# Tuning a helical minibinder against a PLD-like domain

The target is a PLD-like domain-containing protein from Fibrobacter sp. UWT2: MEKSIAEQDSRLSAVEQRIDFFVKASQTPTGGILATGTRFDGLVLIADLVKSAKRSVVFIDPYATIEVLKFAAMRMKGVKAVIYSPRITPEFKEAVALHKKQYPDLDLKTMRTIHDRFLLIDDTVYHFGASFKDMGNEMTAYSVLNFVTPEEVIEKVQESTNA

The starting design is an 85-residue minibinder: MSEEERDERDSQLLHEFLKAMNELVKIAKEKGLSDEEVERLFNEIYEKFKKQIENSPDREEIEEFMKWYKEQVMKYLRREAEKRQ

Here is the predicted structure of the unmutated complex.
């Protein structure tokens, strides 16, 4: 026997009201950006996350530059690093090679172009918005993606254009 | 609105979407929601954010991300339900 439509709607209506309230409470009329409820300096946030890694750090960054290498250099010894970027210039390759002389566990890989920035610390996925141009100079909005694995994110950004 | 202001607004909206999805997952686990119920709630969330980004030059990319994230959430919830058996 199927539950009535009205019964199903009543159950979901209460849940929808809770979600709607939470969504409205999170939006601000001023357009400010707050990632958690405590303000973080973007540089300090990224540095602290990288330093906390025990096994791996993966940067997925459409605008990978020397700044990413500076963050990668903060990883503990034995922690592996990978940088994904849609564009890898000869100049960036040279910078990576110099980095590897001091911090050898670093790989550089290509990906498709995206707007978003991800930082994968061990098994935790951090998402940073498309508006970040300089991680050290602005307030940083980020979210923890508790329900995706690093592998799922990597698969997404490496989807073949032949699909 | 400048390109920089649009990028920050889009980033903030996507961040709020992710917060709403975190709440959806919390409720789904608390109440044992079915896949069908989660999809209905996702569609409610999605339509609200889709309206807010309708004029964004990055609208399609943001929509693609939201749909991809829903798929990952659904996979996560199925794995969690299997652990309880």
């Amino acid at each position: 026997m199927e539950k009535s439509i009205a019964e199903q709607d009543s159950r979901l209506s209460a849940v929808e009201q809770r979600i709607d309230f939470f969504v409205k409470a999170s939006q601000t009329p001023t357009g400010g950006i707050l990632a958690t409820g405590t303000r973080f300096d973007g540089l300090v946030l990224i540095a602290d996350l990288v330093k906390s890694a025990k096994r791996s750090v993966v940067f997925i960054d459409p605008y990978a530059t020397i700044e990413v290498l500076k963050f990668a250099a903060m990883r503990m010894k034995g922690v592996k690093a990978v940088i994904y970027s849609p564009r890898i210039t000869p100049e960036f390759k040279e910078a990576v090679a110099l980095h590897k002389k001091q911090y050898p566990d670093l790989d550089l890989k290509t990906m498709r172009t995206i707007h978003d920035r991800f930082l994968l610390i061990d098994d935790t996925v951090y998402h940073f918005g498309a508006s970040f141009k300089d991680m050290g100079n602005e307030m940083t909005a980020y979210s923890v993606l508790n329900f995706v694995t690093p592998e799922e994110v990597i698969e997404k950004v490496q989807e073949s254009t032949n699909a | 609105m400048s390109e920089e202001e649009r990028d920050e607004r889009d980033s903030q909206l996507l961040h709020e979407f992710l917060k709403a999805m975190n709440e959806l997952v919390k409720i789904a686990k608390e109440k044992g929601l079915s896949d069908e119920e989660v999809e209905r709630l996702f569609n409610e969330i999605y339509e609200k954010f889709k309206k807010q980004i309708e004029n964004s030059p990055d609208r399609e990319e943001i929509e693609e991300f939201m749909k991809w994230y829903k798929e990952q959430v659904m996979k996560y919830l199925r794995r969690e339900a299997e652990k309880r058996q």

The binder's three helices meet two neighboring surfaces. One is a target helix presenting Arg11, Val15, Arg18, Ile19 and Phe22. The other is a region of strands and loops including His115, His127, Ser143 and Phe147. All structures and changes in binding are computed predictions, and none has been confirmed by measurement. Each step is compared with the baseline, the best design up to that point.

## Step 1. E23V/E37M/E64Y

These binder glutamates all form salt bridges with the target: Glu23 with Arg18, Glu37 with Arg11, and Glu64 with Arg112 and Lys156. On assessment, the variant is predicted to perform like the baseline, which stays.

The pose shifts. Val23 packs against target Ile19 and Phe22, Met37 keeps a contact with target Leu12, and Tyr64 hydrogen-bonds to target Glu159. These contacts may offset the lost bridges.

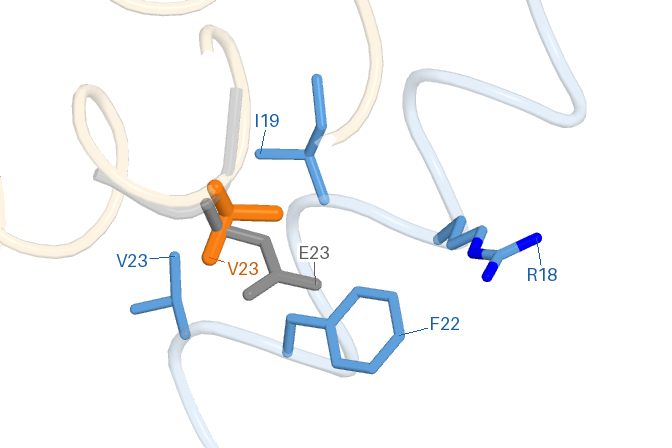
E23V beside target Arg18, Ile19, Phe22 and Val23, with the old side chain gray, the new one orange and target residues blue. Throughout, dashed lines are the polar contacts of just the one model drawn; the text goes by what most predictions agree on, which may be fewer bonds.

## Step 2. D7R

Binder Asp7, early in the first helix, has no steady target contact. With D7R installed, the binder is expected to be equivalent, and the baseline stays.

The variant has no reliable pose, so the arginine's contacts cannot be interpreted.

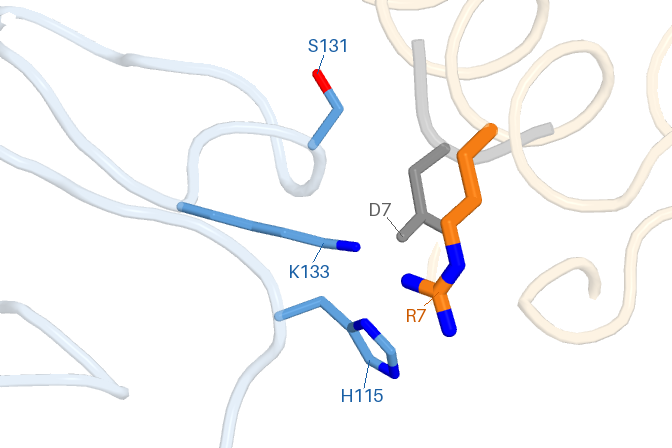
D7R, laid onto the earlier design's pose, near target His115, Ser131 and Lys133.

## Step 3. H15N

Binder His15, midway along the first helix, lies against target Tyr142 and Ser143, hydrogen-bonding to the former's backbone and to the latter. The predicted verdict is an improved binder, and H15N enters the baseline.

Asn15 keeps the bond to Ser143, adds bonds to target His127, including its backbone, and packs against target Ala141 and Tyr142. A compact amide that both donates and accepts hydrogen bonds probably fits these strands better than a ring does.

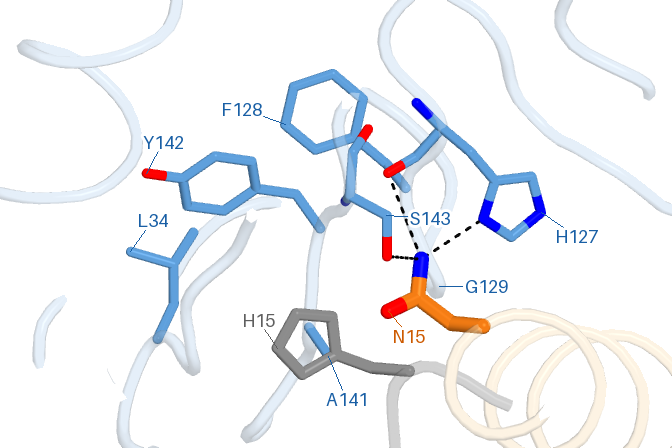
H15N among target Leu34, His127, Phe128, Gly129, Ala141, Tyr142 and Ser143.

## Step 4. D7S/K48V/E61I

In the current baseline, binder Asp7 hydrogen-bonds to target Tyr63 and His115. Binder Lys48 pairs with target Asp20, while binder Glu61 grazes target Arg112, Thr113 and His115. The computed outcome is likely looser binding, so the variant is dropped.

No dependable pose emerges. Valine cannot form the lysine's salt bridge, but the loss cannot be assigned to any one mutation.

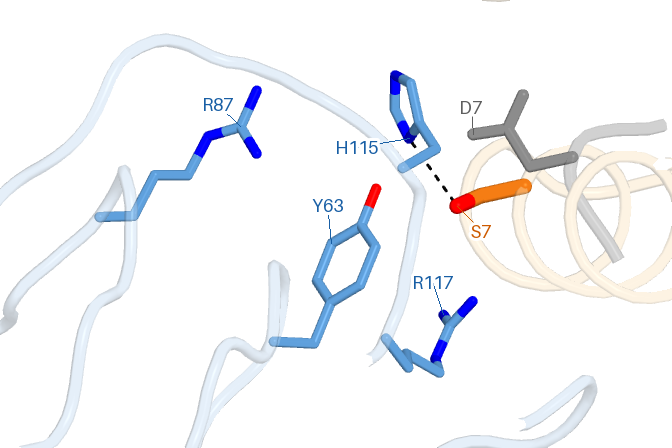
D7S near target Tyr63, Arg87, His115 and Arg117.

## Step 5. Q72R

Binder Gln72, in the third helix, rests on target Val148. If Q72R is introduced, the target is predicted to find the binder an unchanged partner, and the baseline stands.

Arg72 keeps that contact and adds a salt bridge to target Glu152. Such pairs often gain little when they must compete with water, which may be the case here.

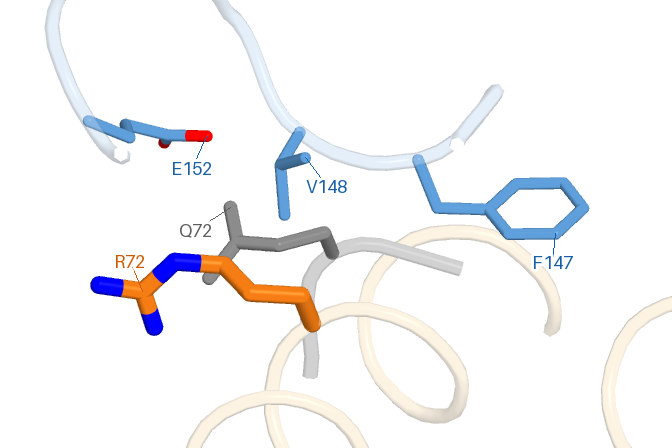
Q72R beside target Phe147, Val148 and Glu152.

## Step 6. E8D/Q12A/Q72M

Binder Glu8 sits near the like-charged target Asp134, binder Gln12 brushes target Gly129 and Ala141, and binder Gln72 rests on target Val148. This variant is predicted to outperform the baseline, and all three mutations are carried forward.

Asp8 has no steady contact, Ala12 just reaches target Ile33, and Met72 packs against target Val148 and Glu152. Reduced repulsion and better nonpolar packing are both plausible causes, but their shares cannot be separated.

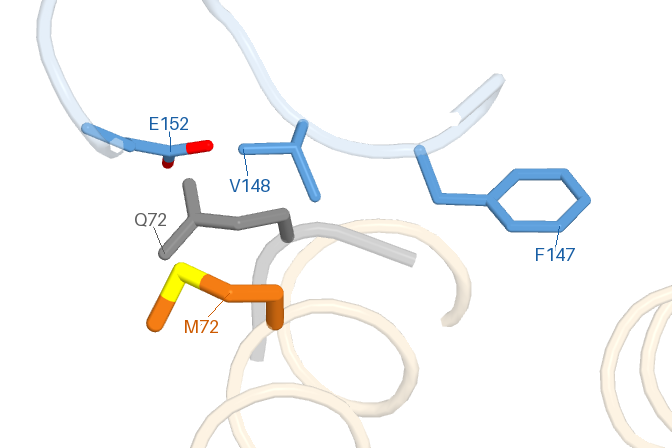
Q72M beside target Phe147, Val148 and Glu152.

## Step 7. E37I/K48R

In the binder's second helix, Glu37 pairs with target Arg11 and touches Leu12, while Lys48 pairs with target Asp20 and touches Val23. With both mutations installed, the binder is expected to be inferior, and neither is kept.

Arg48 preserves the lysine's contacts. Ile37 packs against target Gln8 and Leu12 but gives up the bridge. Since Met37 also lacked it in step 1 without a net penalty, the missing bridge is at most a partial explanation.

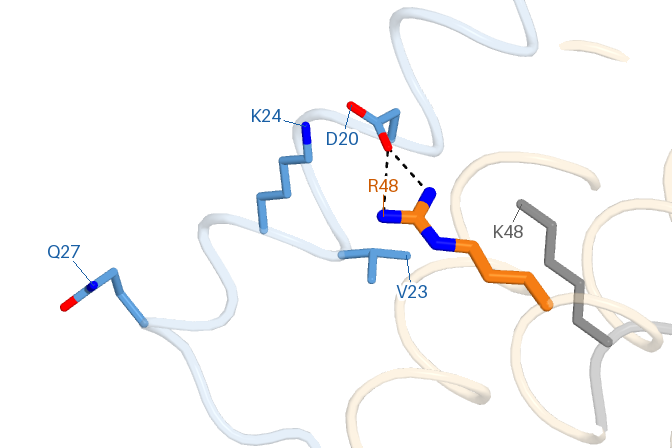
K48R near target Asp20, Val23, Lys24 and Gln27.

## Step 8. D7S

Since step 6, binder Asp7 again lacks a steady target contact. The predicted verdict on D7S alone is an equivalent binder, leaving the baseline as it is.

Ser7 finds no lasting partner either. Serine is evidently tolerated, which suggests that the other mutations contributed to the loss in step 4, although the background differed.

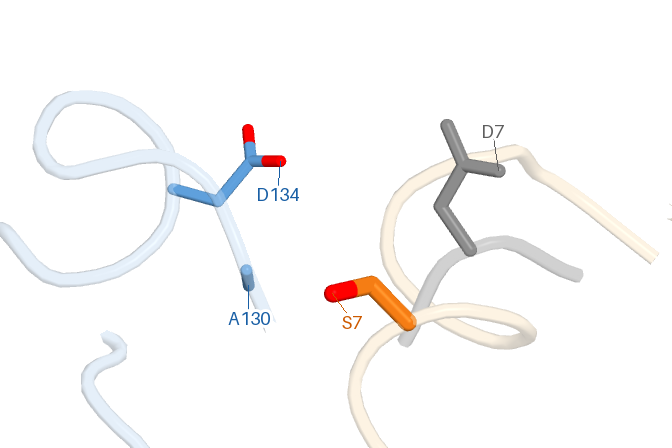
D7S near target Ala130 and Asp134.

## Step 9. E30D/L41Q/I45M

All three positions face the target helix. Binder Glu30 pairs with target Arg18, binder Leu41 covers target Val15, Glu16 and Ile19, and binder Ile45 meets target Ile19. The computed outcome is likely weaker binding, and the mutations are discarded.

The pose moves. Asp30 loses the bridge, perhaps because it is too short, and Gln41 only skims target Ile19, which Met45 still contacts. Weakening an ion pair and a nonpolar patch together may account for the result.

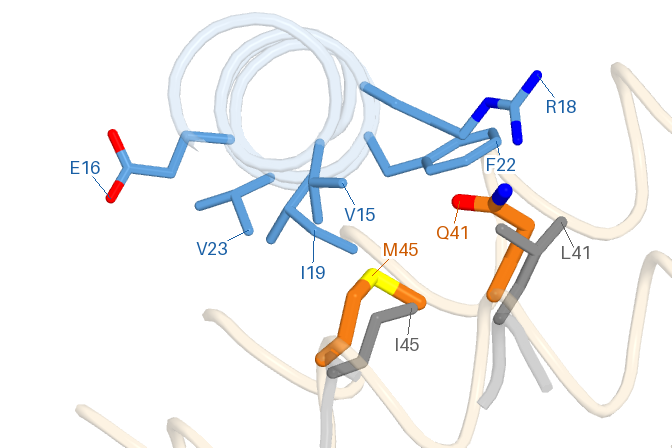
L41Q and I45M facing target Val15, Glu16, Arg18, Ile19, Phe22 and Val23.

## Step 10. I27L/Y76F

Binder Ile27 nestles against target Val15, Arg18 and Ile19, and binder Tyr76 lies on target Phe147. If both are replaced, the target is predicted to find the binder a looser partner, so the baseline stays.

Phe76 keeps its contact, while Leu27 no longer reaches target Ile19. Isoleucine's branching may fit better, but the missing tyrosine hydroxyl could also matter.

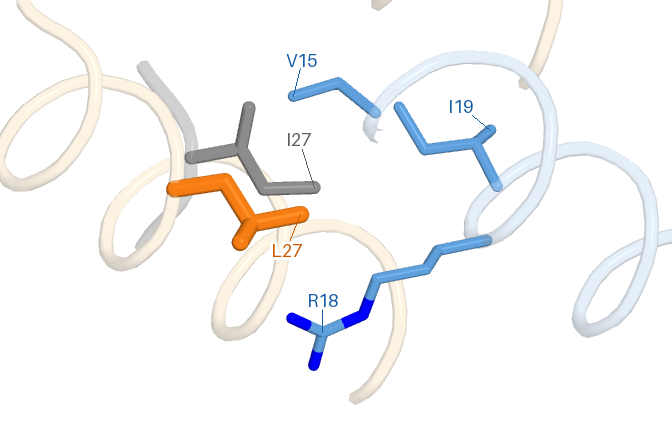
I27L against target Val15, Arg18 and Ile19.

## Step 11. E16Q/L41Y

Binder Glu16 touches target Ser26, and binder Leu41 covers target Val15, Glu16 and Ile19. The variant is predicted to perform like the baseline and is not adopted.

Gln16 and Tyr41 keep the same partners. The patch under position 41 apparently accommodates an aromatic ring without rewarding its extra size.

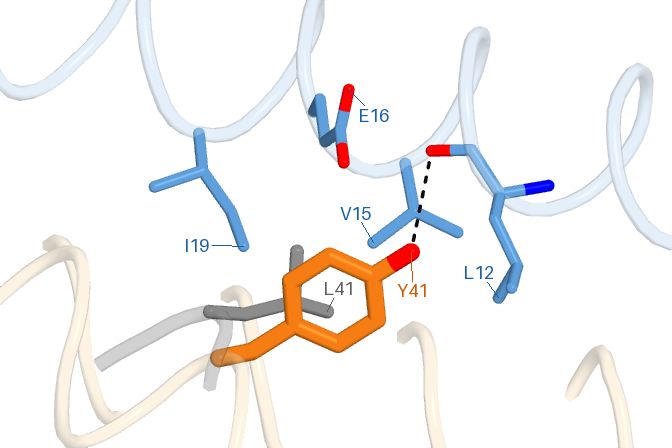
L41Y against target Leu12, Val15, Glu16 and Ile19.

## Step 12. L13M

Binder Leu13, in the first helix, makes no consistent target contact. With L13M installed, the binder is expected to be inferior, so leucine stays.

Met13 makes no steady contact either, and binder Ala20 loses touch with target Phe22. Variants with unchanged predicted binding lose that contact too, so the contacts do not explain this result.

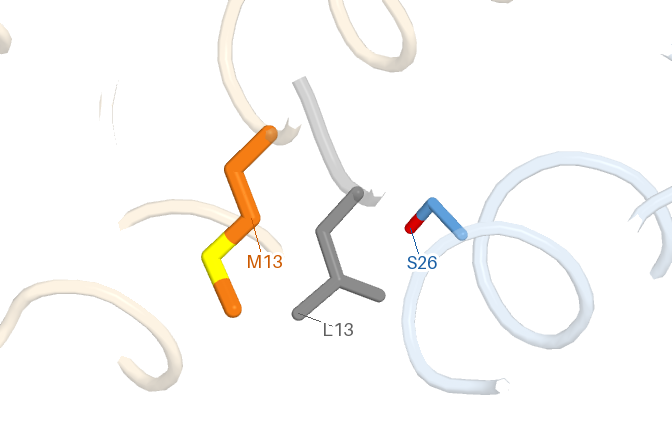
L13M near target Ser26.

## Step 13. Q52Y/Y76F

Binder Gln52, in the second helix, touches target Gln27, and binder Tyr76 lies on target Phe147. The predicted verdict is an impaired binder, and the pair is set aside.

Tyr52 packs against target Val23 instead, and the pose shifts, taking binder Lys19 off target Phe22. Phe76 still meets Phe147. Y76F is shared with step 10, which makes it suspect, but it is never tested alone.

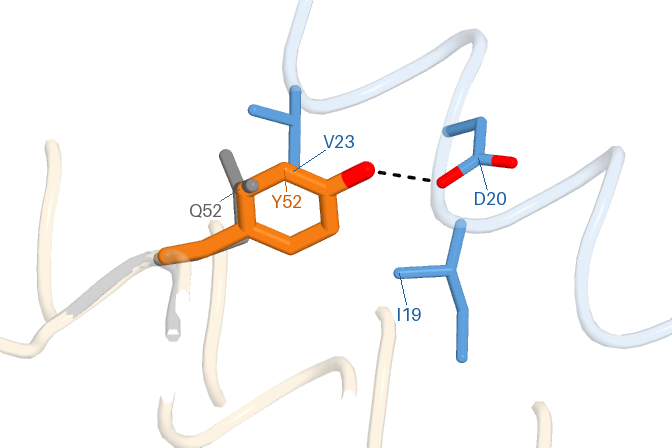
Q52Y near target Ile19, Asp20 and Val23, with the old binder laid onto the new pose.

## Step 14. I45F

Binder Ile45 packs against target Ile19. The computed outcome for I45F is binding likely on par with the baseline, which is retained.

Phe45 keeps that partner as the pose adjusts. Binder Asn22 and Tyr69 gain hydrogen bonds to target Asn146, while contacts with target Phe22 and Ser26 are lost. The larger side chain seems to trade one set of contacts for another.

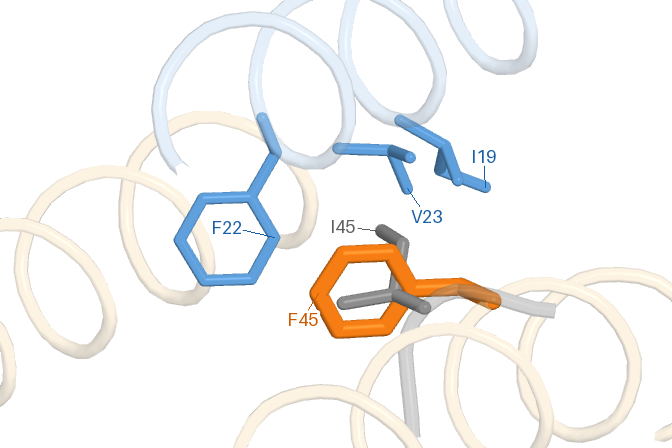
I45F beside target Ile19, Phe22 and Val23.

## Step 15. L41Q/Q52R

Binder Leu41 covers target Val15, Glu16 and Ile19, and binder Gln52 touches target Gln27. If both mutations are introduced, the target is predicted to find an unchanged partner, and the baseline holds.

Gln41 retains target Val15 and Glu16, Arg52 has no steady contact, and binder Lys48 gains a bridge to target Glu16. Position 41 can therefore be polar, and L41Q alone is unlikely to explain step 9.

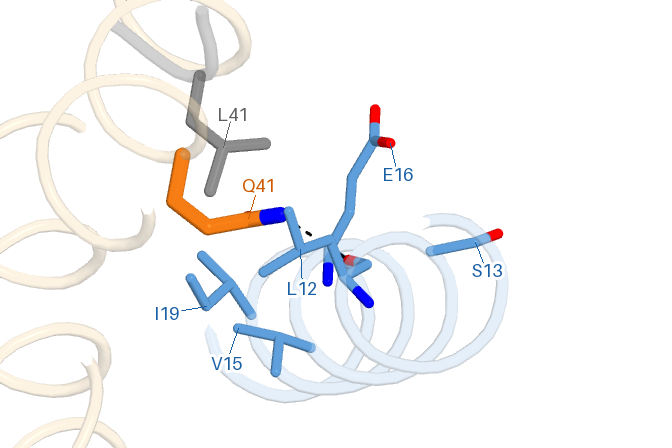
L41Q near target Leu12, Ser13, Val15, Glu16 and Ile19.

## Step 16. E37K

Binder Glu37 pairs with target Arg11 and leans on target Leu12. The E37K variant is predicted to underperform the baseline, so glutamate stays.

Lys37 holds neither contact, and the backbone hydrogen bond from binder Lys31 to target Arg11 disappears. A positive charge beside the arginine probably loosens this end of the interface.

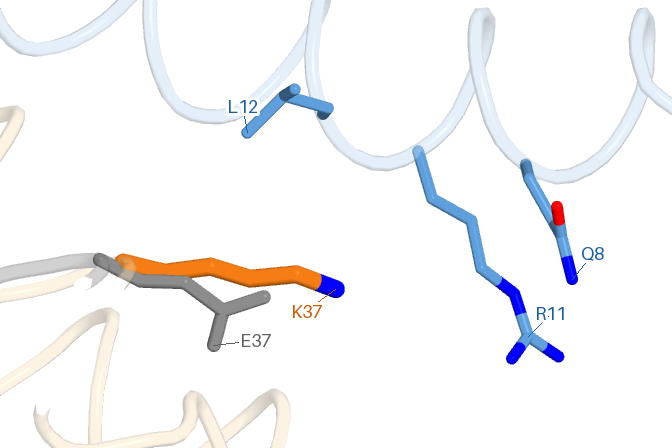
E37K near target Gln8, Arg11 and Leu12.

## Step 17. F49Y/E61K/R79M

Binder Phe49 packs against target Val23, binder Glu61 rests on target His115, and binder Arg79 grazes target Glu152. With these mutations installed, the binder is expected to be inferior, and none is kept.

In a shifted pose, Tyr49 only brushes target Val23, Lys61 meets target Met139, and Met79 has no steady partner. Poorer packing and altered charges may both contribute.

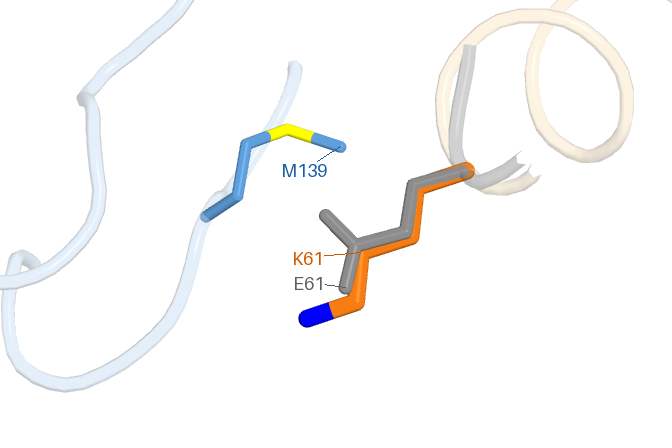
E61K near target Met139, with the old binder laid onto the new pose.

## Step 18. D7S/D10L

Binder Asp7 and Asp10 lie one turn apart in the first helix, and neither has a steady target contact. The predicted verdict is a greatly improved binder, and both mutations enter the baseline.

Leu10 packs against target His115, while Ser7 hydrogen-bonds to that histidine and touches target Tyr63. Binder Glu3 and Glu4 gain salt bridges to target Arg87 and Lys133, respectively. A nonpolar side chain on the histidine ring probably helps seat the start of the helix. Because D7S alone was neutral, D10L appears necessary for the gain, though it may depend on the serine.

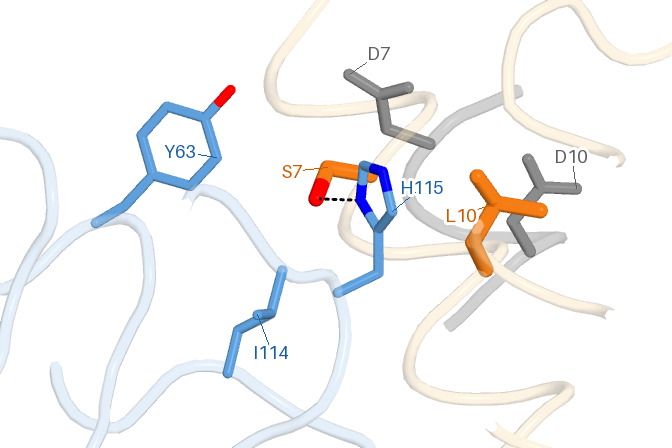
D7S and D10L near target Tyr63, Ile114 and His115, with the old binder laid onto the new pose.

## The resulting design

The best design carries D7S/E8D/D10L/Q12A/H15N/Q72M: MSEEERSDRLSALLNEFLKAMNELVKIAKEKGLSDEEVERLFNEIYEKFKKQIENSPDREEIEEFMKWYKEMVMKYLRREAEKRQ

It is predicted to bind far better than the starting design, and its modelled interface is confident.

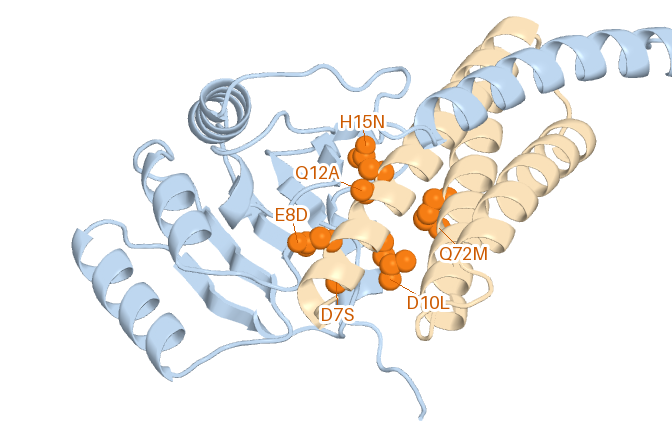
The final complex, with the target pale blue, the binder pale orange and side chains that differ from the start as orange spheres.

## What this target wants from a binder

The predictions favor a first helix fitted closely to the target's strands and loops. The clearest preferences are a compact amide at binder position 15, bonding to target His127 and Ser143, and a nonpolar leucine at position 10 on target His115, accompanied by a small polar serine at position 7. On the third helix, binder Met72 and Tyr76 cover the surface around target Phe147 and Val148, although the support for each comes only from combined mutations.

Along the target helix, the predictions favor retaining binder Ile27 and Phe49 for nonpolar packing, with binder Glu30, Glu37 and Lys48 opposite target Arg18, Arg11 and Asp20. Much of this evidence is also from combinations. Binder positions 41 and 45 accept larger rings with no predicted benefit.

The predictions argue against a positive charge at binder position 37 and against methionine at position 13. They also counsel caution with conservative-looking swaps such as I27L or Y76F, and show that an added salt bridge, as with Q72R, need not improve predicted binding.